Side-chain changes in a nanobody modeled against the sulfur carrier protein ThiS

The starting design is a nanobody that sits against the strands and adjoining loops of ThiS from Bacteroidota, mainly through CDR2 and CDR3. Both chains are numbered sequentially, without an antibody numbering scheme.

Target: MEILLNNKPDKIEGFKKLTVKELLNLKKYTYKMLIVRVNDKTVKSDDYEKTYIKEGDNVAVIHLMTGG

Starting design: QVQLVESGGGSVQAGGSLRLSCAASGSTFKILARGWFRQAPGKEREGVAALLLDVDEAYYANSVKGRFTVSLDNAKNTVYLQMNSLKPEDTALYYCAAFVARISRGGSQDFDLYWGQGTQVTVSA

Here is the predicted structure of the unmutated complex.
Amino acid sequence: MEILLNNKPDKIEGFKKLTVKELLNLKKYTYKMLIVRVNDKTVKSDDYEKTYIKEGDNVAVIHLMTGG
Amino acid sequence: QVQLVESGGGSVQAGGSLRLSCAASGSTFKILARGWFRQAPGKEREGVAALLLDVDEAYYANSVKGRFTVSLDNAKNTVYLQMNSLKPEDTALYYCAAFVARISRGGSQDFDLYWGQGTQVTVSA
Repeated sequence: MEILLNNKPDKIEGFKKLTVKELLNLKKYTYKMLIVRVNDKTVKSDDYEKTYIKEGDNVAVIHLMTGG
Repeated sequence: QVQLVESGGGSVQAGGSLRLSCAASGSTFKILARGWFRQAPGKEREGVAALLLDVDEAYYANSVKGRFTVSLDNAKNTVYLQMNSLKPEDTALYYCAAFVARISRGGSQDFDLYWGQGTQVTVSA
């Protein structure tokens, strides 16, 4: 499937949909202090495992301060 | 388009408390997150705490968990950092920051990061 990830097209092989948690693991976004947004909605960390990403979704993963 | 002003820094003995304030002005309607960062001499700036405004979720560095609390006063556009049980290792220049969404056609996934000028916190043994 293909999504917009941090304003860039990103092709994710082998999925029709995946959870936010699965995306973070796949992309190795394992840092603390993340903002995750799906289609202009912020996703709480407790909801990562139950929030789904599908074809054409607009996803942002923002690390709050990696040192500038 | 966002201006941030920190206040509340100062000197305190170990075990003491301080409350930092960060007032925001300008185009504040698109602020998604407010954060506190610190930089000690000779070290890189590090994240201390952050508040995700639209879901009211807070994050803390492991070194400050249980001692620091971030909160927001919407009426004043001011975020606070309550710092308790202060240690000499907390001595640093503290900055607040804002993650601001840009308005764009088709989405709001572009972001800018704005910084205040910092407020000094000194904790003596």

In CDR2, Asp54 forms a salt bridge with target Arg37, while Val55 and Glu57 lie along target Thr42, Lys44 and Ser45. In CDR3, Phe99 and Phe111 cover target Ile35, Arg37, Ala60, Ile62 and Leu64, and Gln109 and Asp110 hydrogen-bond to target Asn7. Every structure and outcome here comes from computational prediction, and none from experiment. Each mutant is made from, and compared with, the current lead, initially the starting design.

The first mutant changes leucine 32 to valine in CDR1 and glycine 106 to leucine in CDR3, and predicted binding is essentially unchanged. The shorter Val32 only grazes target Arg37, on which leucine rests, and Leu106 finds no lasting partner. Neither change is kept.

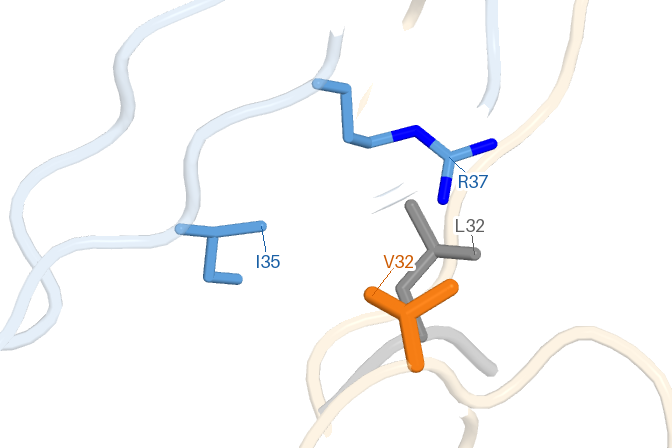
Leucine 32 to valine near target Ile35 and Arg37, with the old side chain in gray, the new in orange and target residues in blue. In every panel, a dashed line is a polar contact in that particular model; only those that persist from model to model count as bonds in the text.

Changing aspartate 54 to glutamate and aspartate 110 to arginine gives a better predicted binder. Glu54 keeps the salt bridge with target Arg37 and the hydrogen bond to Thr42, and its extra methylene may explain its new packing against that threonine. Arg110 gives up the bond to target Asn7 without replacing it, and binder Lys30 now lies near the like charge of Arg37. The contacts point to Glu54, though the changes are not separated. This mutant becomes the current lead.

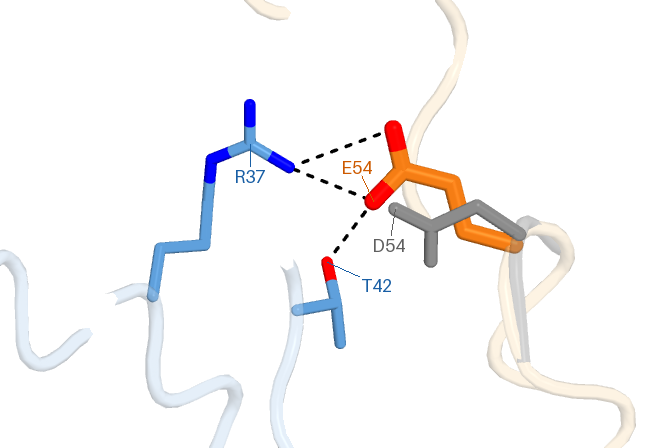
Aspartate 54 to glutamate, with target Arg37 and Thr42.

Returning glutamate 54 to aspartate while changing phenylalanine 111 to proline is disfavored by the calculation. No reliable pose emerges, so new contacts cannot be read. Since aspartate is compatible with the starting pose, suspicion falls on proline, which constrains CDR3 and removes the ring covering target Arg37, Ala60 and Ile62.

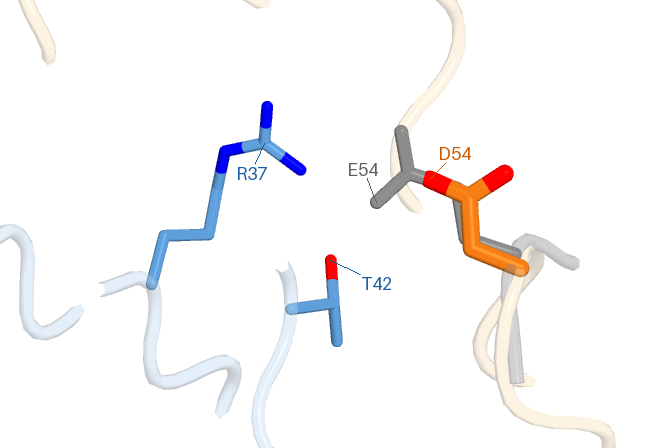
Glutamate 54 to aspartate, with target Arg37 and Thr42.

With leucine 32 changed to glutamate and glutamine 109 to lysine, predicted binding is reduced. Again the model cannot place the nanobody with confidence. In the lead, Leu32 lies against target Ile35 and Arg37, and a carboxylate may be costly beside the isoleucine. Gln109 bonds to target Asn7 through its backbone, which lysine could also do, but either change may be responsible.

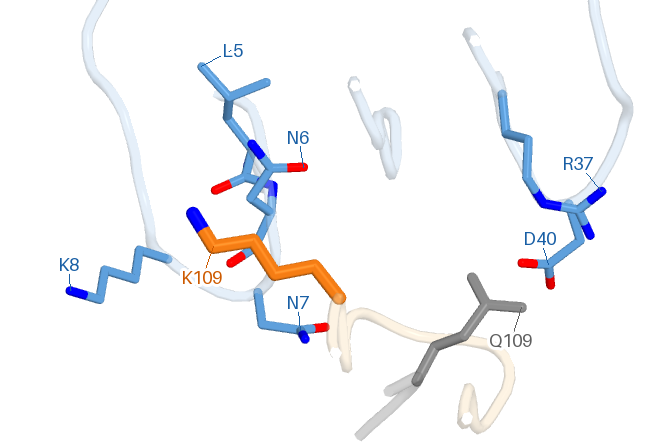
Glutamine 109 to lysine, laid onto the earlier design's pose, near target Asn7, Arg37 and Asp40.

A mutant with two CDR3 changes, phenylalanine 99 to tryptophan and glutamine 109 to arginine, is predicted to bind more tightly. Where Phe99 in the lead contacts only target Leu64, the larger indole also reaches Ile35. Arg109 retains the backbone bond to target Asn7, adds a salt bridge with Asp40 and lies against Asn58. Both the nonpolar cover and the charge pairing plausibly help, and both changes pass into the current lead.

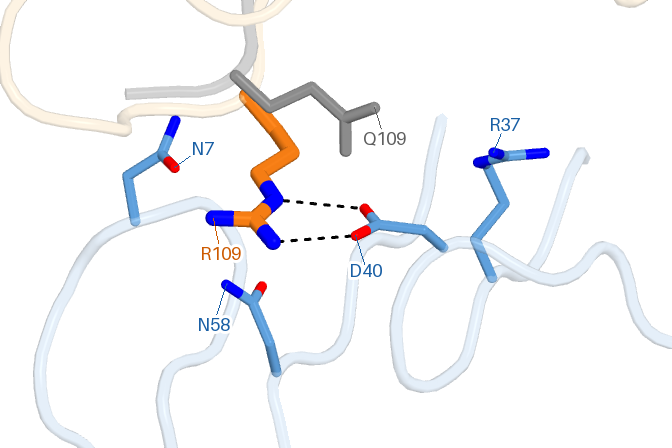
Glutamine 109 to arginine, with target Asn7, Arg37, Asp40 and Asn58.

Serine 108 to aspartate, combined with arginine 109 to tyrosine, is inferior by the score. Asp108 makes fuller contact with target Asn7 than serine does. Tyr109 touches and hydrogen-bonds to target Asp40, but the salt bridge and the Asn58 contact are gone. A neutral ring is probably a weaker partner for this carboxylate, especially with a new negative charge next door.

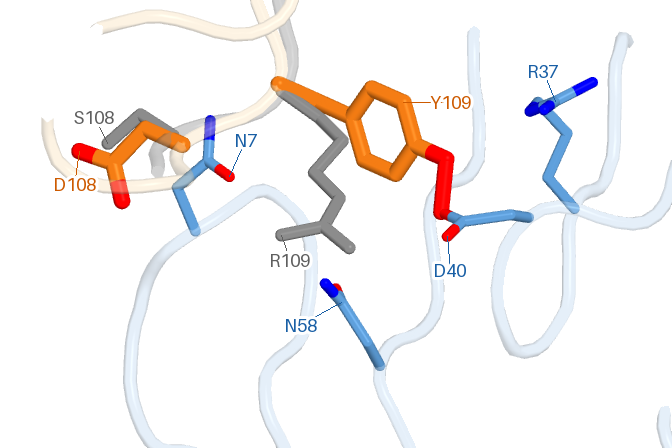
Arginine 109 to tyrosine and serine 108 to aspartate, with target Asn7, Arg37, Asp40 and Asn58.

Changing leucine 52 to phenylalanine in CDR2 and phenylalanine 111 to leucine yields a far poorer predicted binder. Phe52 extends from target Ile35 to Met33, Leu34 and Leu64, whereas Leu111 keeps Ile62 but loses Arg37 and Ala60. The added contacts evidently do not compensate. The missing flat ring at 111 is a likely cause, although crowding at 52 may contribute.

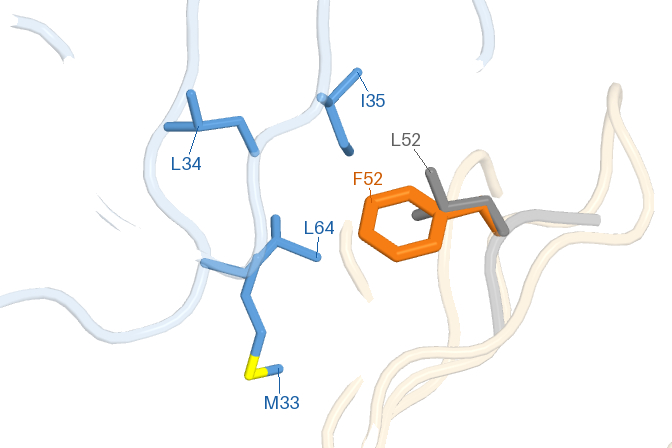
Leucine 52 to phenylalanine, with target Met33, Leu34, Ile35 and Leu64.

The mutant carrying glutamate 57 to tryptophan and arginine 109 to lysine is predicted to bind more weakly. Glu57 hydrogen-bonds to both the side chain and backbone of target Ser45; tryptophan loses the backbone bond and leans on Lys44 and Asp46. Lys109 preserves the salt bridge with target Asp40 but leaves Asn58. Binder Leu32 also slips off target Ile35 as Ala33 meets it, so several small losses may add up.

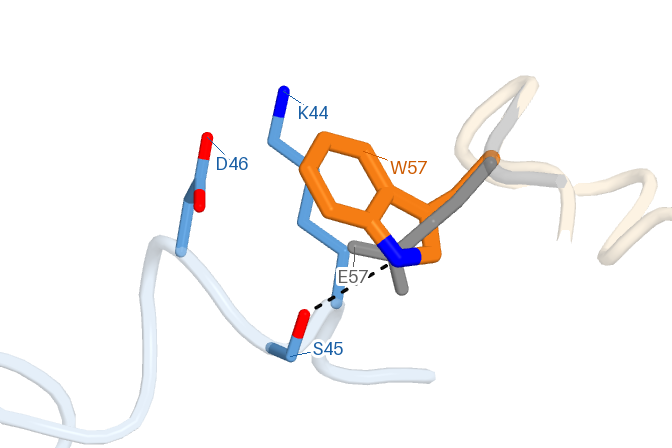
Glutamate 57 to tryptophan, with target Lys44, Ser45 and Asp46.

Alanine 33 to proline in CDR1, with tyrosine 59 to arginine in CDR2, is strongly disfavored by the calculation. Arg59 trades the ring's packing on target Lys32 and Met33 for hydrogen bonds to Tyr48 and the Leu34 backbone. Pro33 presses on target Ile35, while its neighbor Leu32 loses both Ile35 and Arg37. This suggests a displaced CDR1, and the new polar bonds do not make up for the lost packing.

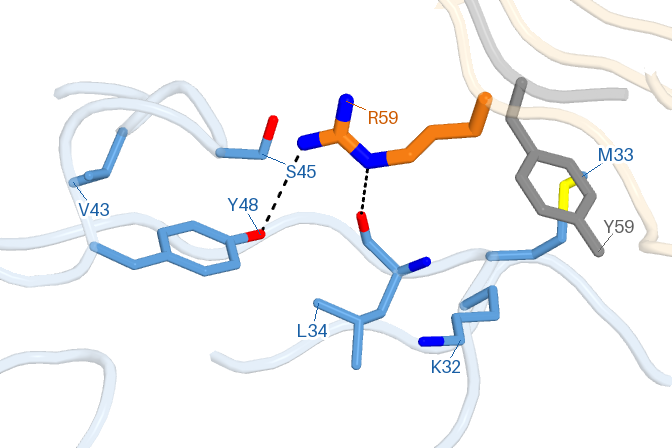
Tyrosine 59 to arginine, with target Lys32, Met33, Leu34 and Tyr48.

Predicted binding is greatly reduced when valine 55 is changed to glutamate and tryptophan 99 to valine. No dependable pose is found. In the lead, Val55 rests on target Thr42 and Lys44, and Trp99 spans Ile35 and Leu64. Valine is probably too short to bridge that pair, and Glu55 would add a charge between the binder's acidic Glu54 and Asp56.

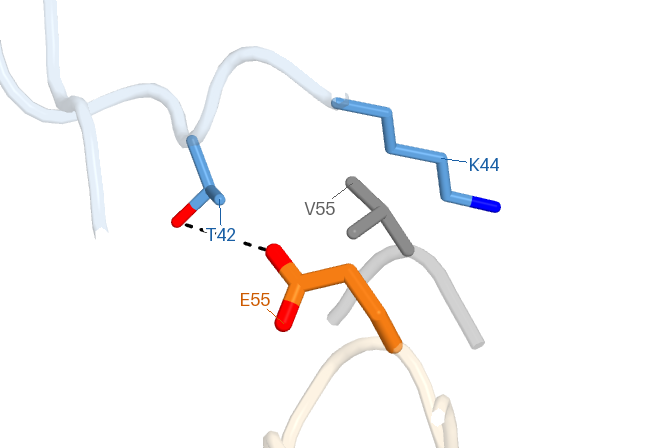
Valine 55 to glutamate, with target Thr42 and Lys44.

Tyrosine 59 to phenylalanine, together with leucine 113 to arginine in CDR3, is favored by the calculation. Without its hydroxyl, the ring at 59 keeps target Met33 and exchanges Lys32 for Leu64, a more hydrophobic setting. Leu113 only brushes target Thr66, whereas arginine hydrogen-bonds to the backbone of Thr66 and Gly68, suggesting that a long donor suits this exposed tail. Either change could account for the gain, and the pair joins the current lead.

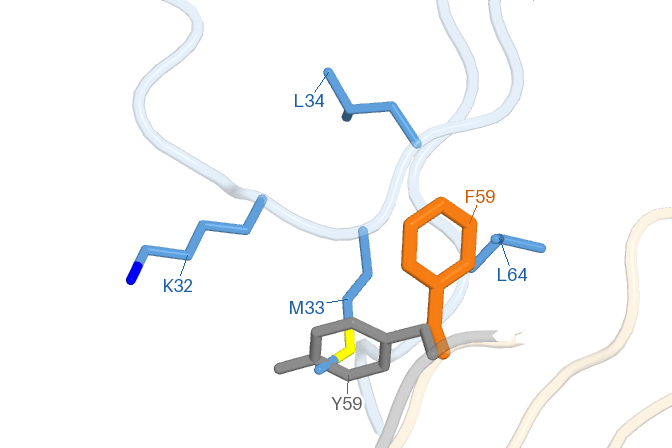
Tyrosine 59 to phenylalanine, with target Lys32, Met33, Leu34 and Leu64.

Changing serine 108 to glutamate and phenylalanine 111 to tyrosine leaves predicted binding about the same. Tyr111 covers target Arg37, Ala60 and Ile62 just as phenylalanine does, consistent with the ring being what matters there. Glu108 settles against target Asn7 with no evident benefit, and the lead is retained.

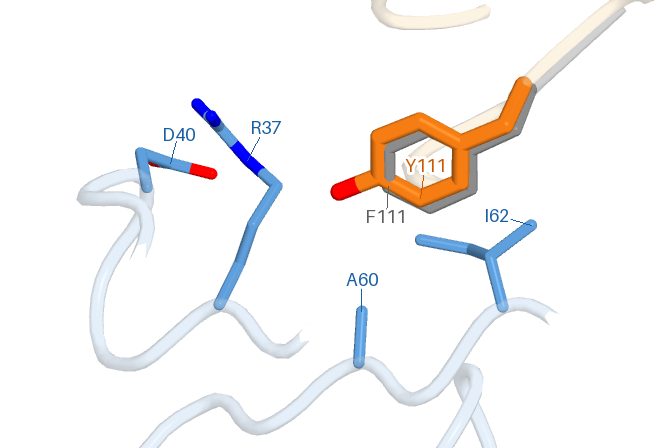
Phenylalanine 111 to tyrosine, with target Arg37, Asp40, Ala60 and Ile62.

A mutant with leucine 32 changed to phenylalanine and phenylalanine 59 to isoleucine is a poorer predicted binder. Phe32 adds target Ile62 to its contacts with Ile35 and Arg37, but Ile59 holds only Met33 and no longer reaches Leu64. That loss may outweigh the extra contact, unless the bulk at 32 is itself unwelcome.

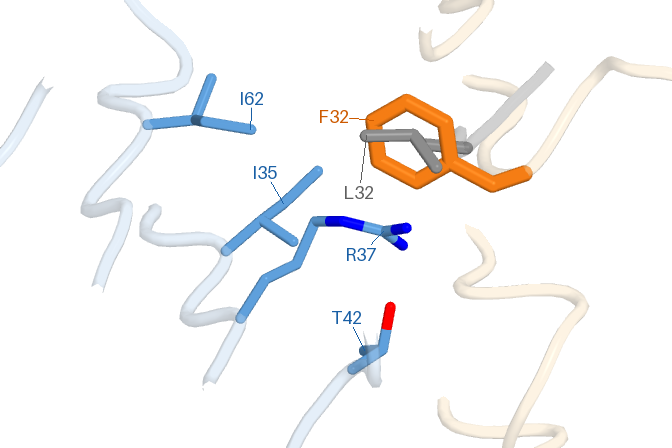
Leucine 32 to phenylalanine, with target Ile35, Arg37, Thr42 and Ile62.

Leucine 52 to arginine, paired with serine 108 to phenylalanine, is markedly inferior by the score. Arg52 stays on target Ile35 and bonds to Tyr48 and the Leu34 backbone, but leaves Leu64. Binder Trp99 also loses target Ile35, and Glu54 its bond to the Thr42 backbone. Phe108 simply lies against target Asn7. As with phenylalanine, a residue larger than leucine at 52 accompanies a steep decline, suggesting limited room.

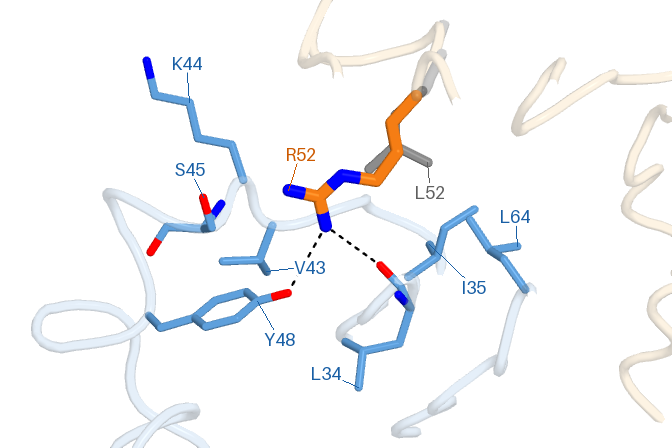
Leucine 52 to arginine, with target Leu34, Ile35, Tyr48 and Leu64.

With alanine 33 changed to isoleucine and alanine 50 to serine in CDR2, the nanobody is predicted to bind much more weakly. Ile33 packs against target Ile35 and Leu64, which alanine scarcely reaches, while the polar Ser50 has only slight contact with the Leu64 on which Ala50 rests. Binder Leu32 loses target Ile35, and Phe59 loses Leu64. As with proline, added bulk at 33 seems to dislodge neighbors, though serine may share the blame.

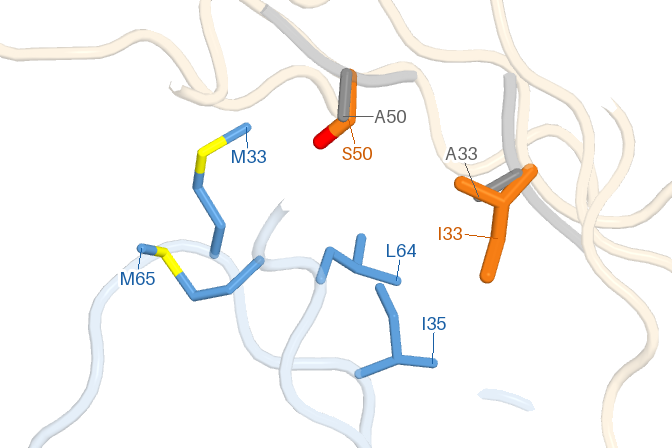
Alanine 33 to isoleucine and alanine 50 to serine, with target Met33, Ile35, Leu64 and Met65.

Glutamate 57 to glutamine and phenylalanine 59 to tryptophan together reduce predicted binding. Gln57 reproduces the contacts with target Lys44 and Ser45, although it lacks a charge to complement the lysine. Trp59 keeps target Met33 but loses Leu64, while binder Trp99 again loses target Ile35 and Glu54 the Thr42 backbone. The indole may fit poorly where a phenyl ring sits well.

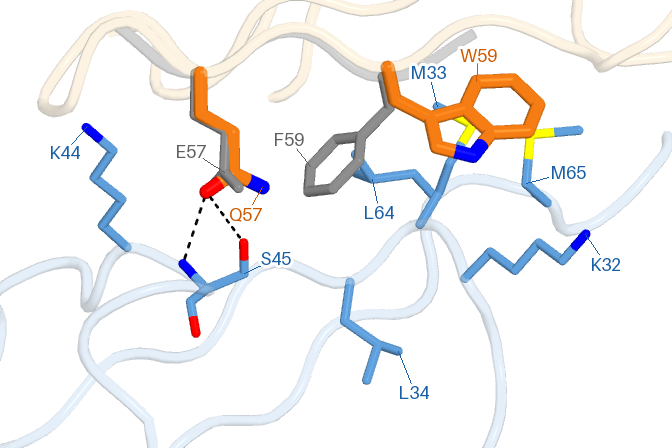
Phenylalanine 59 to tryptophan and glutamate 57 to glutamine, with target Met33, Lys44, Ser45 and Leu64.

The best design overall carries Glu54, Phe59, Trp99, Arg109, Arg110 and Arg113. It is a far better predicted binder than the starting design, and its modeled interface is moderately confident.

Final design: QVQLVESGGGSVQAGGSLRLSCAASGSTFKILARGWFRQAPGKEREGVAALLLEVDEAFYANSVKGRFTVSLDNAKNTVYLQMNSLKPEDTALYYCAAWVARISRGGSRRFDRYWGQGTQVTVSA

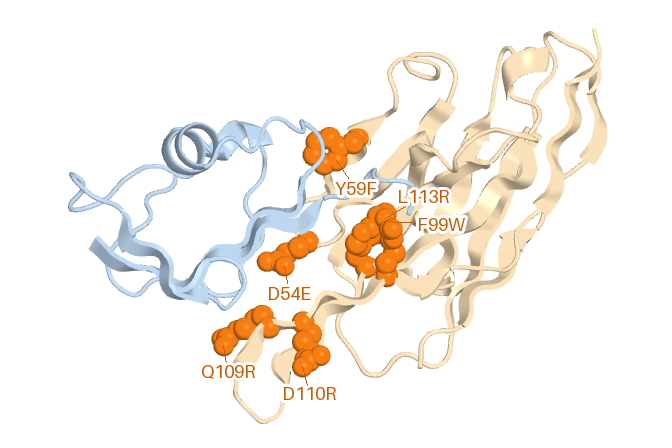
The final complex, with the target in pale blue, the binder in pale orange and side chains that differ from the start as orange spheres.

Because the changes come in pairs, preferences at single positions remain inferences. The predictions favor closely fitted cover of target Met33, Ile35, Ile62 and Leu64, supplied by leucine at binder positions 32 and 52, phenylalanine at 59, tryptophan at 99 and phenylalanine or tyrosine at 111, with small alanines at 33 and 50. Around this center they favor Glu54 for target Arg37 and Thr42, Val55 and Glu57 along Thr42, Lys44 and Ser45, Arg109 for Asp40 and Asn58, and Arg113 for the backbone of the tail. They disfavor extra bulk at 33 and 52, smaller nonaromatic residues at 99 and 111, and charges introduced at 32, 52, 55 or 59, and they give little reward for new contacts that cost the existing packing.